# Reading the interface between a minibinder and a GAF domain protein

The binder covers one helix of its target, a bacterial GAF domain-containing protein, along with the loop at the start of the target's chain. This surface mixes nonpolar side chains with polar and acidic ones, and the 86-residue minibinder meets it mainly through its own first helix.

Target sequence: MTETLVLPETSDRATRYHALIPQIQALLQDEDDLIASLANTAAGLFQGLNVLWAGFYLVKHGGLVLGPFQGPIACTRIKLGDGVCGQSWAQRKTIIVDDVDDFPGHIACSAASKSEIVVPIIKQNQVVGVLDIDSIQPKNFSDIDRVALEDLSRILSTKF

Starting binder sequence: NKKKQEEDKAEALSLIYRFLFLVNRFRRHVKHGGDYDFEKQARRLKKALEKIRRAAEKTGDPAFIESYREAKEKLEAALKFWKERQ

In silico complex, binder last:
Amino acid sequence: MTETLVLPETSDRATRYHALIPQIQALLQDEDDLIASLANTAAGLFQGLNVLWAGFYLVKHGGLVLGPFQGPIACTRIKLGDGVCGQSWAQRKTIIVDDVDDFPGHIACSAASKSEIVVPIIKQNQVVGVLDIDSIQPKNFSDIDRVALEDLSRILSTKF
Amino acid sequence: NKKKQEEDKAEALSLIYRFLFLVNRFRRHVKHGGDYDFEKQARRLKKALEKIRRAAEKTGDPAFIESYREAKEKLEAALKFWKERQ
Repeated sequence: MTETLVLPETSDRATRYHALIPQIQALLQDEDDLIASLANTAAGLFQGLNVLWAGFYLVKHGGLVLGPFQGPIACTRIKLGDGVCGQSWAQRKTIIVDDVDDFPGHIACSAASKSEIVVPIIKQNQVVGVLDIDSIQPKNFSDIDRVALEDLSRILSTKF
Repeated sequence: NKKKQEEDKAEALSLIYRFLFLVNRFRRHVKHGGDYDFEKQARRLKKALEKIRRAAEKTGDPAFIESYREAKEKLEAALKFWKERQ
């Protein structure tokens, strides 16, 4: 049985998040399994934002390991401090990359990616994973995305 | 004041989209079955609809009052569909 998002046909990014995030929260409301929660969140973000890639990396055994995602085949392992995901983990901060070609140490898991946002998921003052979203459009992400996605990451932290 | 009006509209919008998603989920389960607590979800939806009413009134915008009326009609139809299939 397929869940269907209700999205405005055209909208600014803030309005789109006001429609999208509550629906993702509804998907999560009665789900207590981590993998199911992350998988449907990735699908909701992928469809709702119309991006190249949306997914998670999870902190396991001192590294980031690929979790649930939508989009092209991705890197499976990322070290602390490596790439945007590894730096978000190390810094405990959301990182917005307007142009991946200008980001020192960028790991090019997909040649089609032009911009990226990575949001750490923090539980009890520890990064337990990162949310990673990539776009074929340069400068696709801004503080509007940061605010909405950090709010979502706080909700997702309760599933860990 | 203009900032407060935008915040009220954002709140109403969020409640409405969450509600529409959940009503659609309710209807799909009525049609196709599955493990779903209809009584619990119906209570949640009625409570959510009341929150939408209050949020829509706070906006002072007739478009949000109309959205509330449409949401109410969708829930009433979904509950009727459920009761007819029992």

All structures and binding changes here are computed, not measured. Each design is made from the baseline, the best binder so far, and its edits carry forward only if predicted binding improves.

## Aspartate 8 to leucine and leucine 13 to glutamate

After these two edits, how well does the binder bind?

Result: Less well, the model predicts. Binder position 8 has no lasting target contact with either side chain. Leu13 only grazes target Thr15 and His18, whereas Glu13 rests against His18. Binder Ser14 loses its hydrogen bond to that histidine, while the backbone of binder Ala10 gains one. A partly buried charge may be costly, but the edits cannot be separated. Neither is kept.

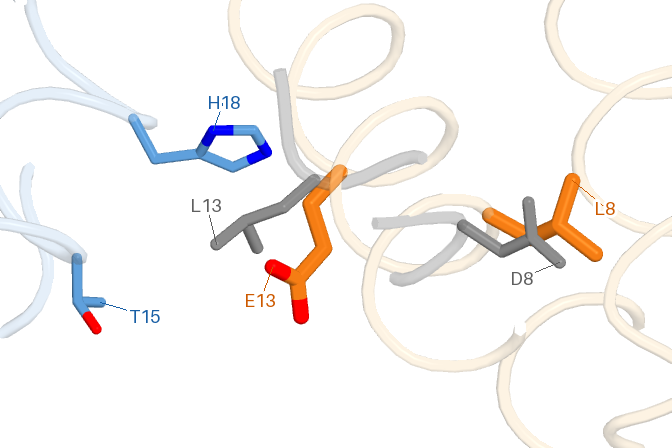
Aspartate 8 to leucine and leucine 13 to glutamate, with old side chains gray, new ones orange, and target Thr15 and His18 blue. In every panel, a dashed line is a polar contact in that particular model; the text follows the consensus of the predictions, so the two can differ.

## Leucine 13 to isoleucine

Does this edit make the binder stick better?

Result: Yes, predicted binding improves. Where leucine only brushes the surface, Ile13 settles against target His18 and Ala19. The two side chains are the same size, so branching closer to the backbone probably gives a better fit. Ile13 joins the baseline.

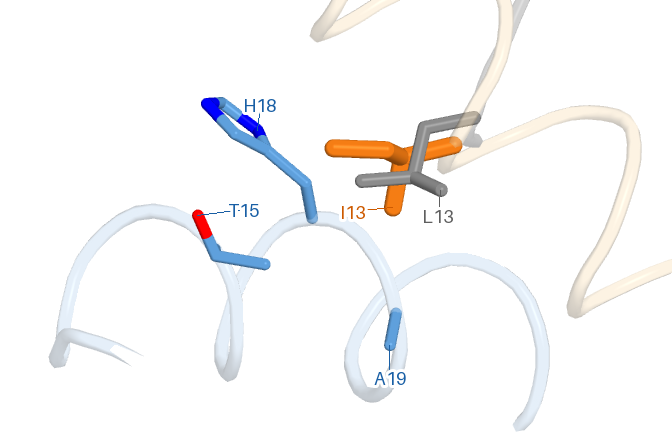
Leucine 13 to isoleucine, with target Thr15, His18 and Ala19.

## Alanine 10 to leucine

What is this edit likely to do to binding?

Result: Likely nothing, by the model's estimate. Both side chains lie against target His18, and a new hydrogen bond from binder Arg44 to target Gln29 brings no evident benefit. The baseline keeps Ala10.

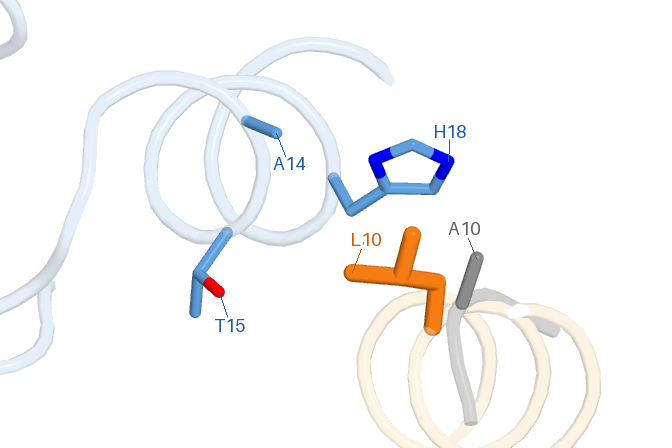
Alanine 10 to leucine, with target Ala14, Thr15 and His18.

## Arginine 18 to leucine

Does this edit favor or disfavor binding?

Result: It favors predicted binding. Arg18 touches target Ala26 and hydrogen-bonds to target Gln29 and the Pro22 backbone. Leu18 trades these for packing against Pro22, and binder Ile13 now reaches target Thr15. Covering the nonpolar proline ring may be worth more than hydrogen bonds that compete with water. Leu18 is carried forward.

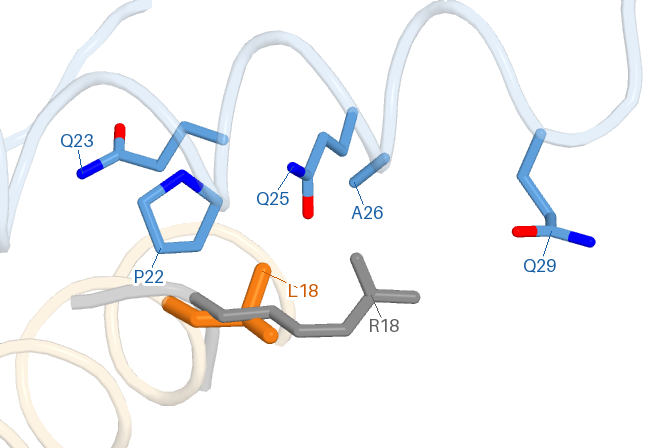
Arginine 18 to leucine, with target Pro22, Ala26 and Gln29.

## Alanine 10 to phenylalanine and phenylalanine 21 to serine

How would binding shift with this pair?

Result: It is predicted to weaken. Phe10 adds target Ala14 and Thr15 to the existing His18 contact. Binder Phe21 spans target Glu3, Thr4, Gln23, Ala26 and Leu27, but Ser21 reaches only Gln23. Losing that bridge between loop and helix is a plausible cause, though neither edit is tested alone. Both are dropped.

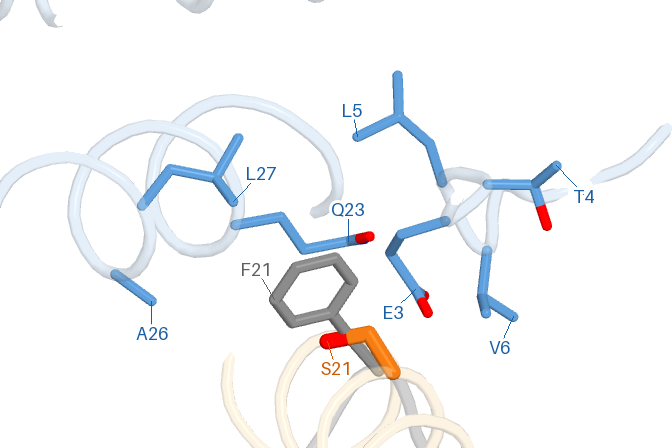
Phenylalanine 21 to serine, with target Glu3, Thr4, Gln23, Ala26 and Leu27.

## Leucine 18 to serine

Does this edit raise, lower or preserve binding?

Result: It lowers predicted binding sharply. Serine still touches target Pro22, but a small polar group probably covers the ring poorly. Binder Ile13 and His32 also lose target Thr15 and Met1, respectively. New contacts, including a salt bridge from binder Arg44 to target Asp30, do not compensate. Leu18 stays.

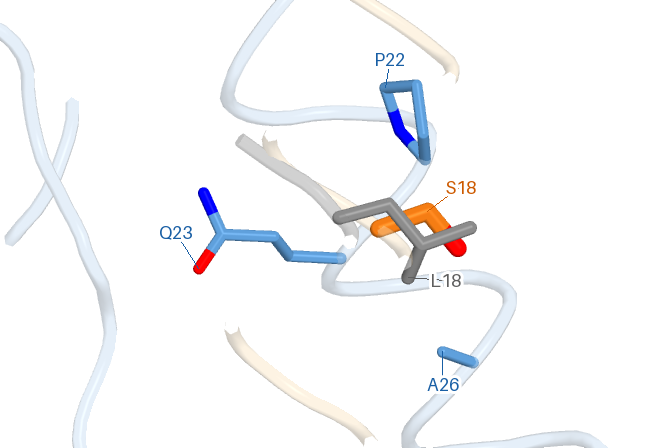
Leucine 18 to serine, with target Pro22, Gln23 and Ala26.

## Tyrosine 17 to tryptophan and arginine 25 to tyrosine

How well does the binder bind after these edits?

Result: Far less well, according to the prediction. Tyr17 fits against target Val6, Leu7, Pro8 and Ala19, and tryptophan exchanges Leu7 for Thr15. Tyr25 meets target Thr4 and Leu27 but gives up arginine's salt bridge to target Glu3. Binder Ala10 and Ile13 also come away from target His18. Either the bulkier ring or the lost charge could be responsible, and the baseline stands.

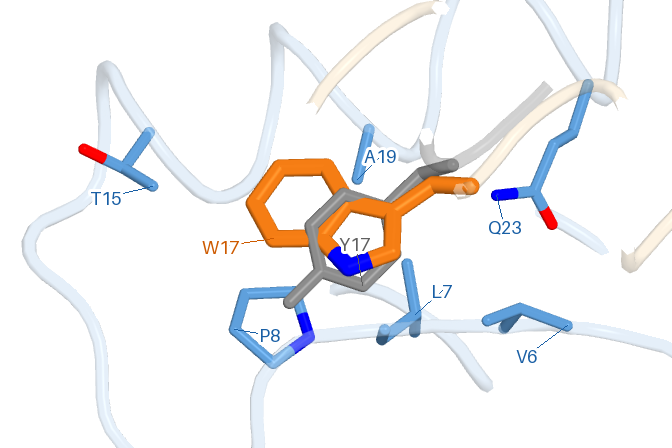
Tyrosine 17 to tryptophan, with target Val6, Leu7, Pro8, Thr15 and Ala19.

## Lysine 9 to arginine and alanine 10 to leucine

Do these edits help the binder hold its target?

Result: Yes, computed binding improves. Lys9 has no stable partner on the target, whereas Arg9 forms a salt bridge with target Asp12 and a hydrogen bond to Thr15. Leu10 touches target Thr15 as well as His18. The gain comes despite binder Glu6 now sitting near the like-charged Asp12. Leu10 alone is neutral on an earlier baseline, which points to arginine's broad charged group, perhaps with leucine's help. Both edits enter the baseline.

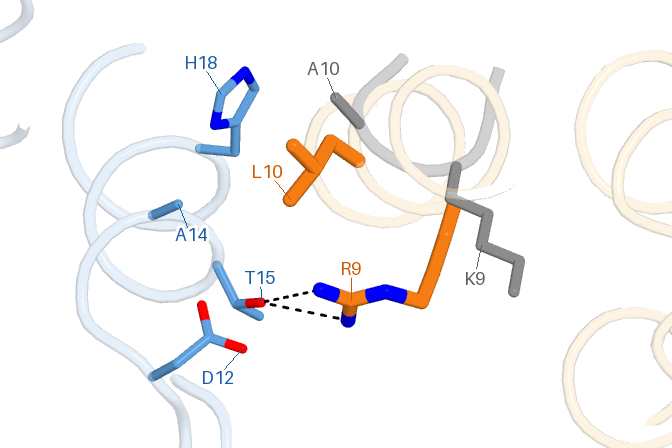
Lysine 9 to arginine and alanine 10 to leucine, with target Asp12, Thr15 and His18.

## Leucine 10 to glutamate

What is the likely effect on binding?

Result: A large predicted loss. Leucine's packing against target Thr15 and His18 shrinks to a glancing touch on His18, and binder Arg9 loses its bonds to target Asp12 and Thr15. A carboxylate probably prefers water to this patch. Leu10 remains.

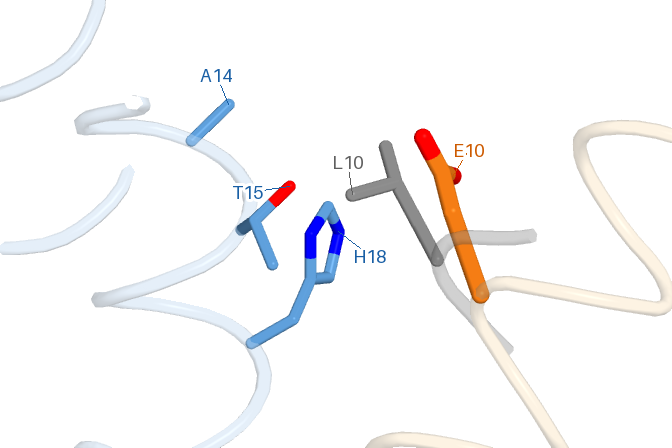
Leucine 10 to glutamate, with target Ala14, Thr15 and His18.

## Leucine 10 to tyrosine

Is binding favored or disfavored by this edit?

Result: Neither, in the model. Tyr10 lies against target Ala14 and His18 instead of Thr15 and His18. Binder Arg9 loses its bonds here too, so that loss alone cannot explain the glutamate outcome. The ring's broad surface may compensate. The baseline is unchanged.

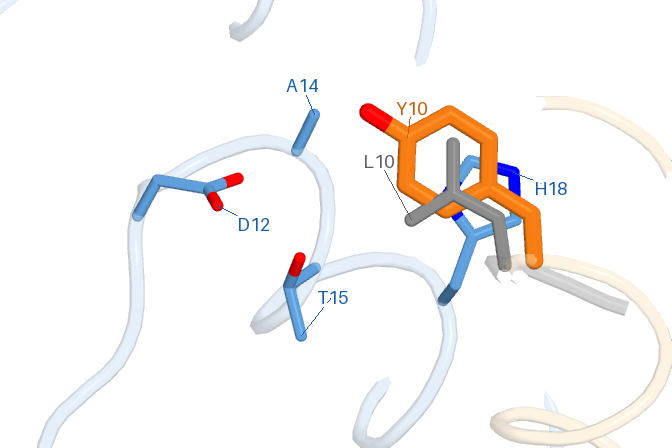
Leucine 10 to tyrosine, with target Asp12, Ala14, Thr15 and His18.

## Glutamate 57 to lysine

How would binding shift with this charge reversal?

Result: It is not expected to shift. Position 57, on the binder's second helix, makes no sustained target contact with either side chain, which probably explains why its charge matters little. Glu57 stays.

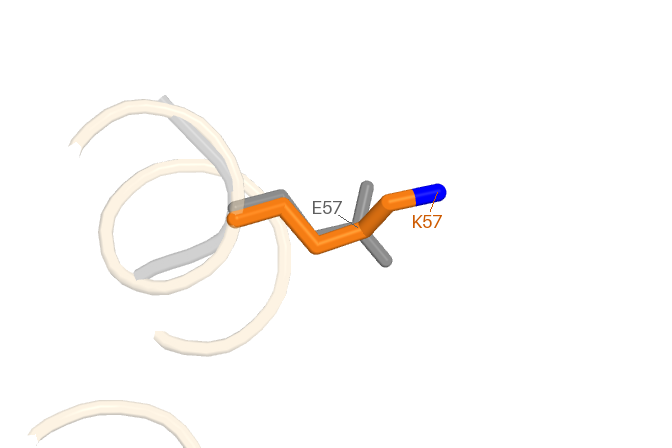
Glutamate 57 to lysine, with no target residue near enough to be drawn.

## Phenylalanine 21 to asparagine

Is binding raised, lowered or preserved by this edit?

Result: Predicted binding is greatly lowered. Asn21 hydrogen-bonds to target Gln23 and the Thr4 backbone, but loses the ring's contacts with target Glu3, Ala26 and Leu27. The new polar bonds apparently cannot replace broad nonpolar packing. Phe21 is retained.

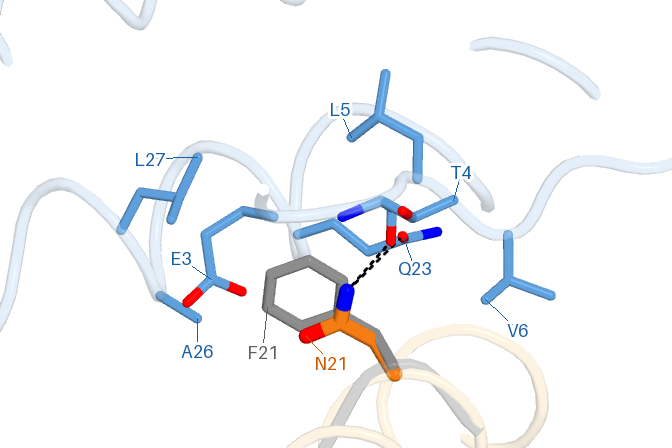
Phenylalanine 21 to asparagine, with target Glu3, Thr4, Gln23, Ala26 and Leu27.

## Leucine 10 to threonine and tyrosine 17 to valine

With both edits in place, how well does the binder bind?

Result: Much less well, the model suggests. Thr10 keeps target His18 but loses Thr15, while Val17 keeps target Val6 and Ala19 but loses Leu7 and Pro8. Binder Arg9 also disengages. Both shorter side chains may leave too much surface uncovered, though their separate effects are unknown. Neither is kept.

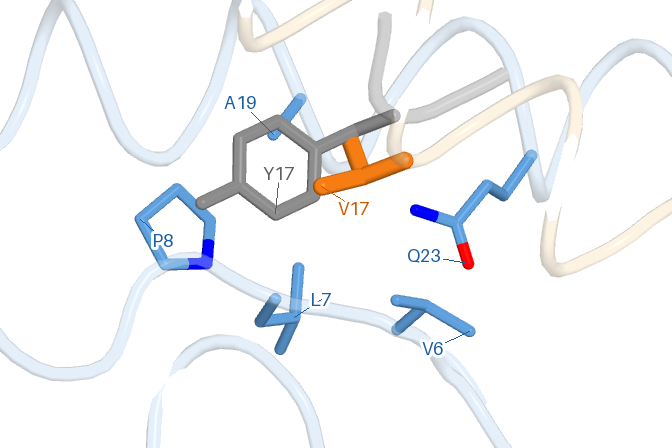
Tyrosine 17 to valine, with target Val6, Leu7, Pro8 and Ala19.

## Phenylalanine 21 to leucine

Does the binder stick better after this edit?

Result: No, predicted binding worsens. Of the ring's target partners, Leu21 retains only Gln23. Being nonpolar seems insufficient here, as spanning the target's loop and helix probably takes a large, flat side chain. The baseline keeps Phe21.

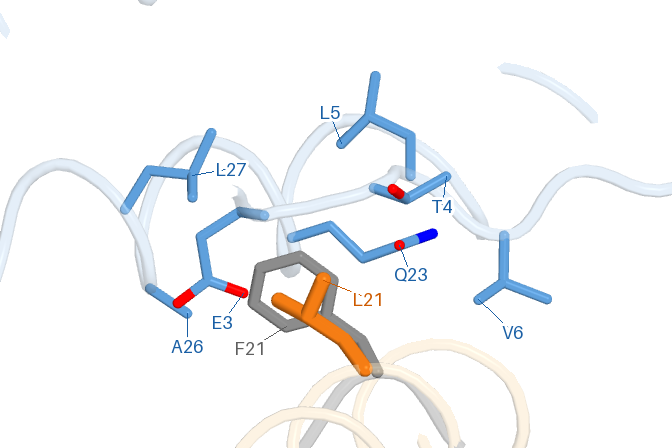
Phenylalanine 21 to leucine, with target Glu3, Thr4, Gln23, Ala26 and Leu27.

## Leucine 10 to serine

What is serine likely to do to binding here?

Result: It is predicted to diminish it greatly. Ser10 touches and hydrogen-bonds to target His18 but loses Thr15, and binder Arg9 again lets go of the target. Alanine matches leucine in an earlier design, so small size is unlikely to be the whole cause. Polarity without a broad packing surface may be the problem. Leu10 stays.

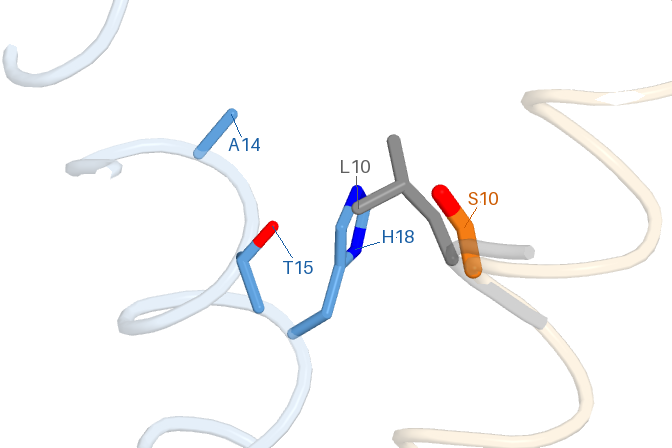
Leucine 10 to serine, with target Ala14, Thr15 and His18.

## Phenylalanine 21 to glutamate and arginine 25 to proline

Does this pair favor or disfavor binding?

Result: It strongly disfavors predicted binding. The model cannot place this binder reliably, so no new contacts explain the outcome. The edits remove Phe21's ring and Arg25's salt bridge to target Glu3. Glutamate might also repel Glu3, and proline might disrupt the binder's helix. Both are discarded.

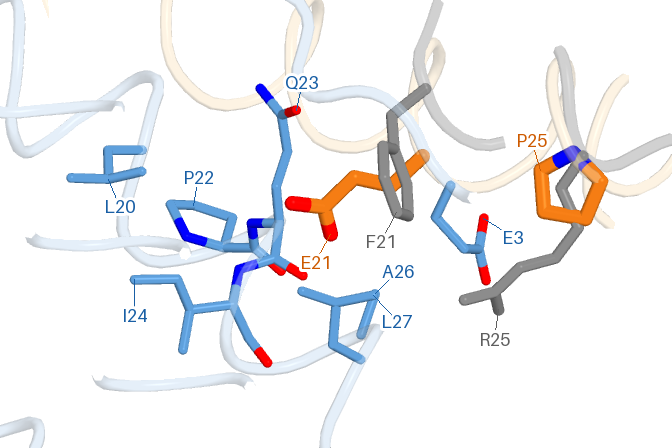
Phenylalanine 21 to glutamate and arginine 25 to proline, overlaid on the baseline's pose, with target Glu3, Gln23, Ala26 and Leu27.

## Isoleucine 13 to leucine and leucine 18 to tyrosine

How would binding change if the binder took on these edits?

Result: It is expected to weaken. Leu13 keeps target Thr15 but loses His18 and Ala19, and binder Arg9 loses its bonds. Tyr18 extends from target Pro22 to Ala26 and Gln29, hydrogen-bonding to the latter. Isoleucine's earlier advantage suggests that undoing it contributes, while tyrosine's own effect is unresolved. The baseline holds.

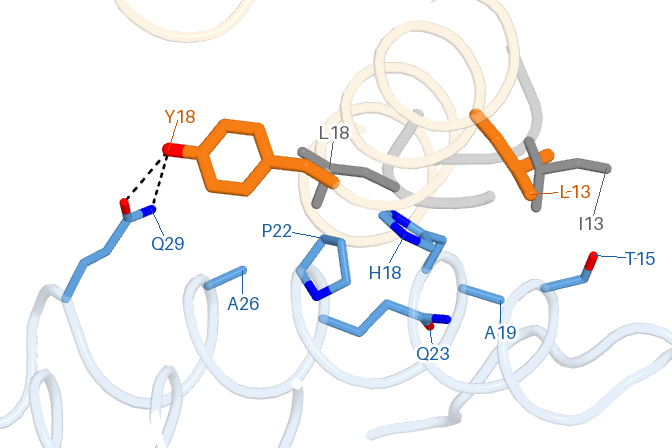
Isoleucine 13 to leucine and leucine 18 to tyrosine, with target Thr15, His18, Ala19, Pro22, Ala26 and Gln29.

## Arginine 9 to glycine

Will this edit raise, lower or preserve binding?

Result: It lowers computed binding steeply. Glycine cannot form arginine's bonds to target Asp12 and Thr15, and binder Ile13 loses target Ala19. Since the Tyr10 design tolerates losing those bonds, glycine may also be loosening the binder's helix. Arg9 is retained.

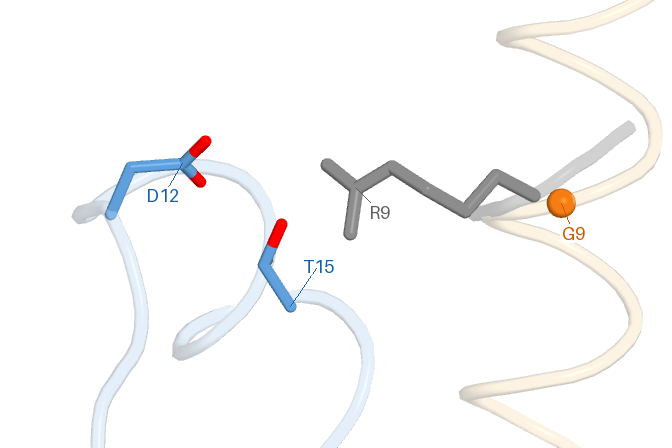
Arginine 9 to glycine, with target Asp12 and Thr15.

## What this target wants from a binder

The best design combines lysine 9 to arginine, alanine 10 to leucine, leucine 13 to isoleucine and arginine 18 to leucine. It is predicted to bind far better than the starting binder, and its interface is modelled with confidence.

Final binder sequence: NKKKQEEDRLEAISLIYLFLFLVNRFRRHVKHGGDYDFEKQARRLKKALEKIRRAAEKTGDPAFIESYREAKEKLEAALKFWKERQ

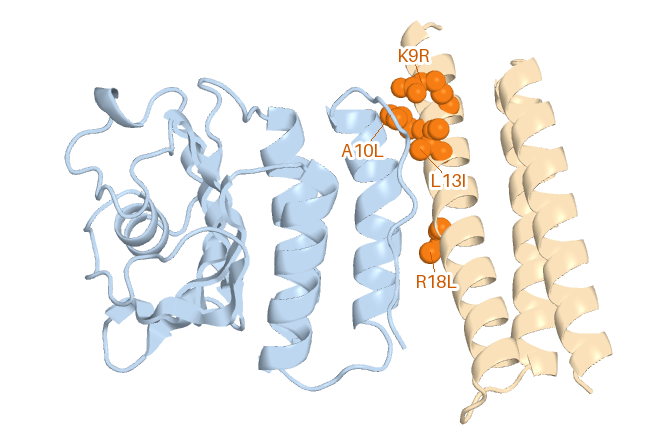
The final complex, with the target pale blue, the binder pale orange and side chains that differ from the start as orange spheres.

The predictions favor a helix with a largely nonpolar face. Binder Phe21 bridges the target's loop and helix, Leu18 covers target Pro22, and Ile13 fits target His18 and Ala19 better than leucine does. Binder position 10 accepts leucine or tyrosine. Binder Tyr17 lies along target Val6 to Pro8 and looks worth keeping, although it is changed only in paired edits.

Toward the ends of this face, the predictions favor arginines opposite acidic residues. Binder Arg9 pairs with target Asp12, and binder Arg25 and Arg28 pair with target Glu3, though neither of those two is tested alone.

They disfavor smaller or polar replacements at binder position 21, serine at 18, serine or glutamate at 10, and glycine at 9. Proline within the helix is also suspect. In these models, an added hydrogen bond does not make up for lost packing.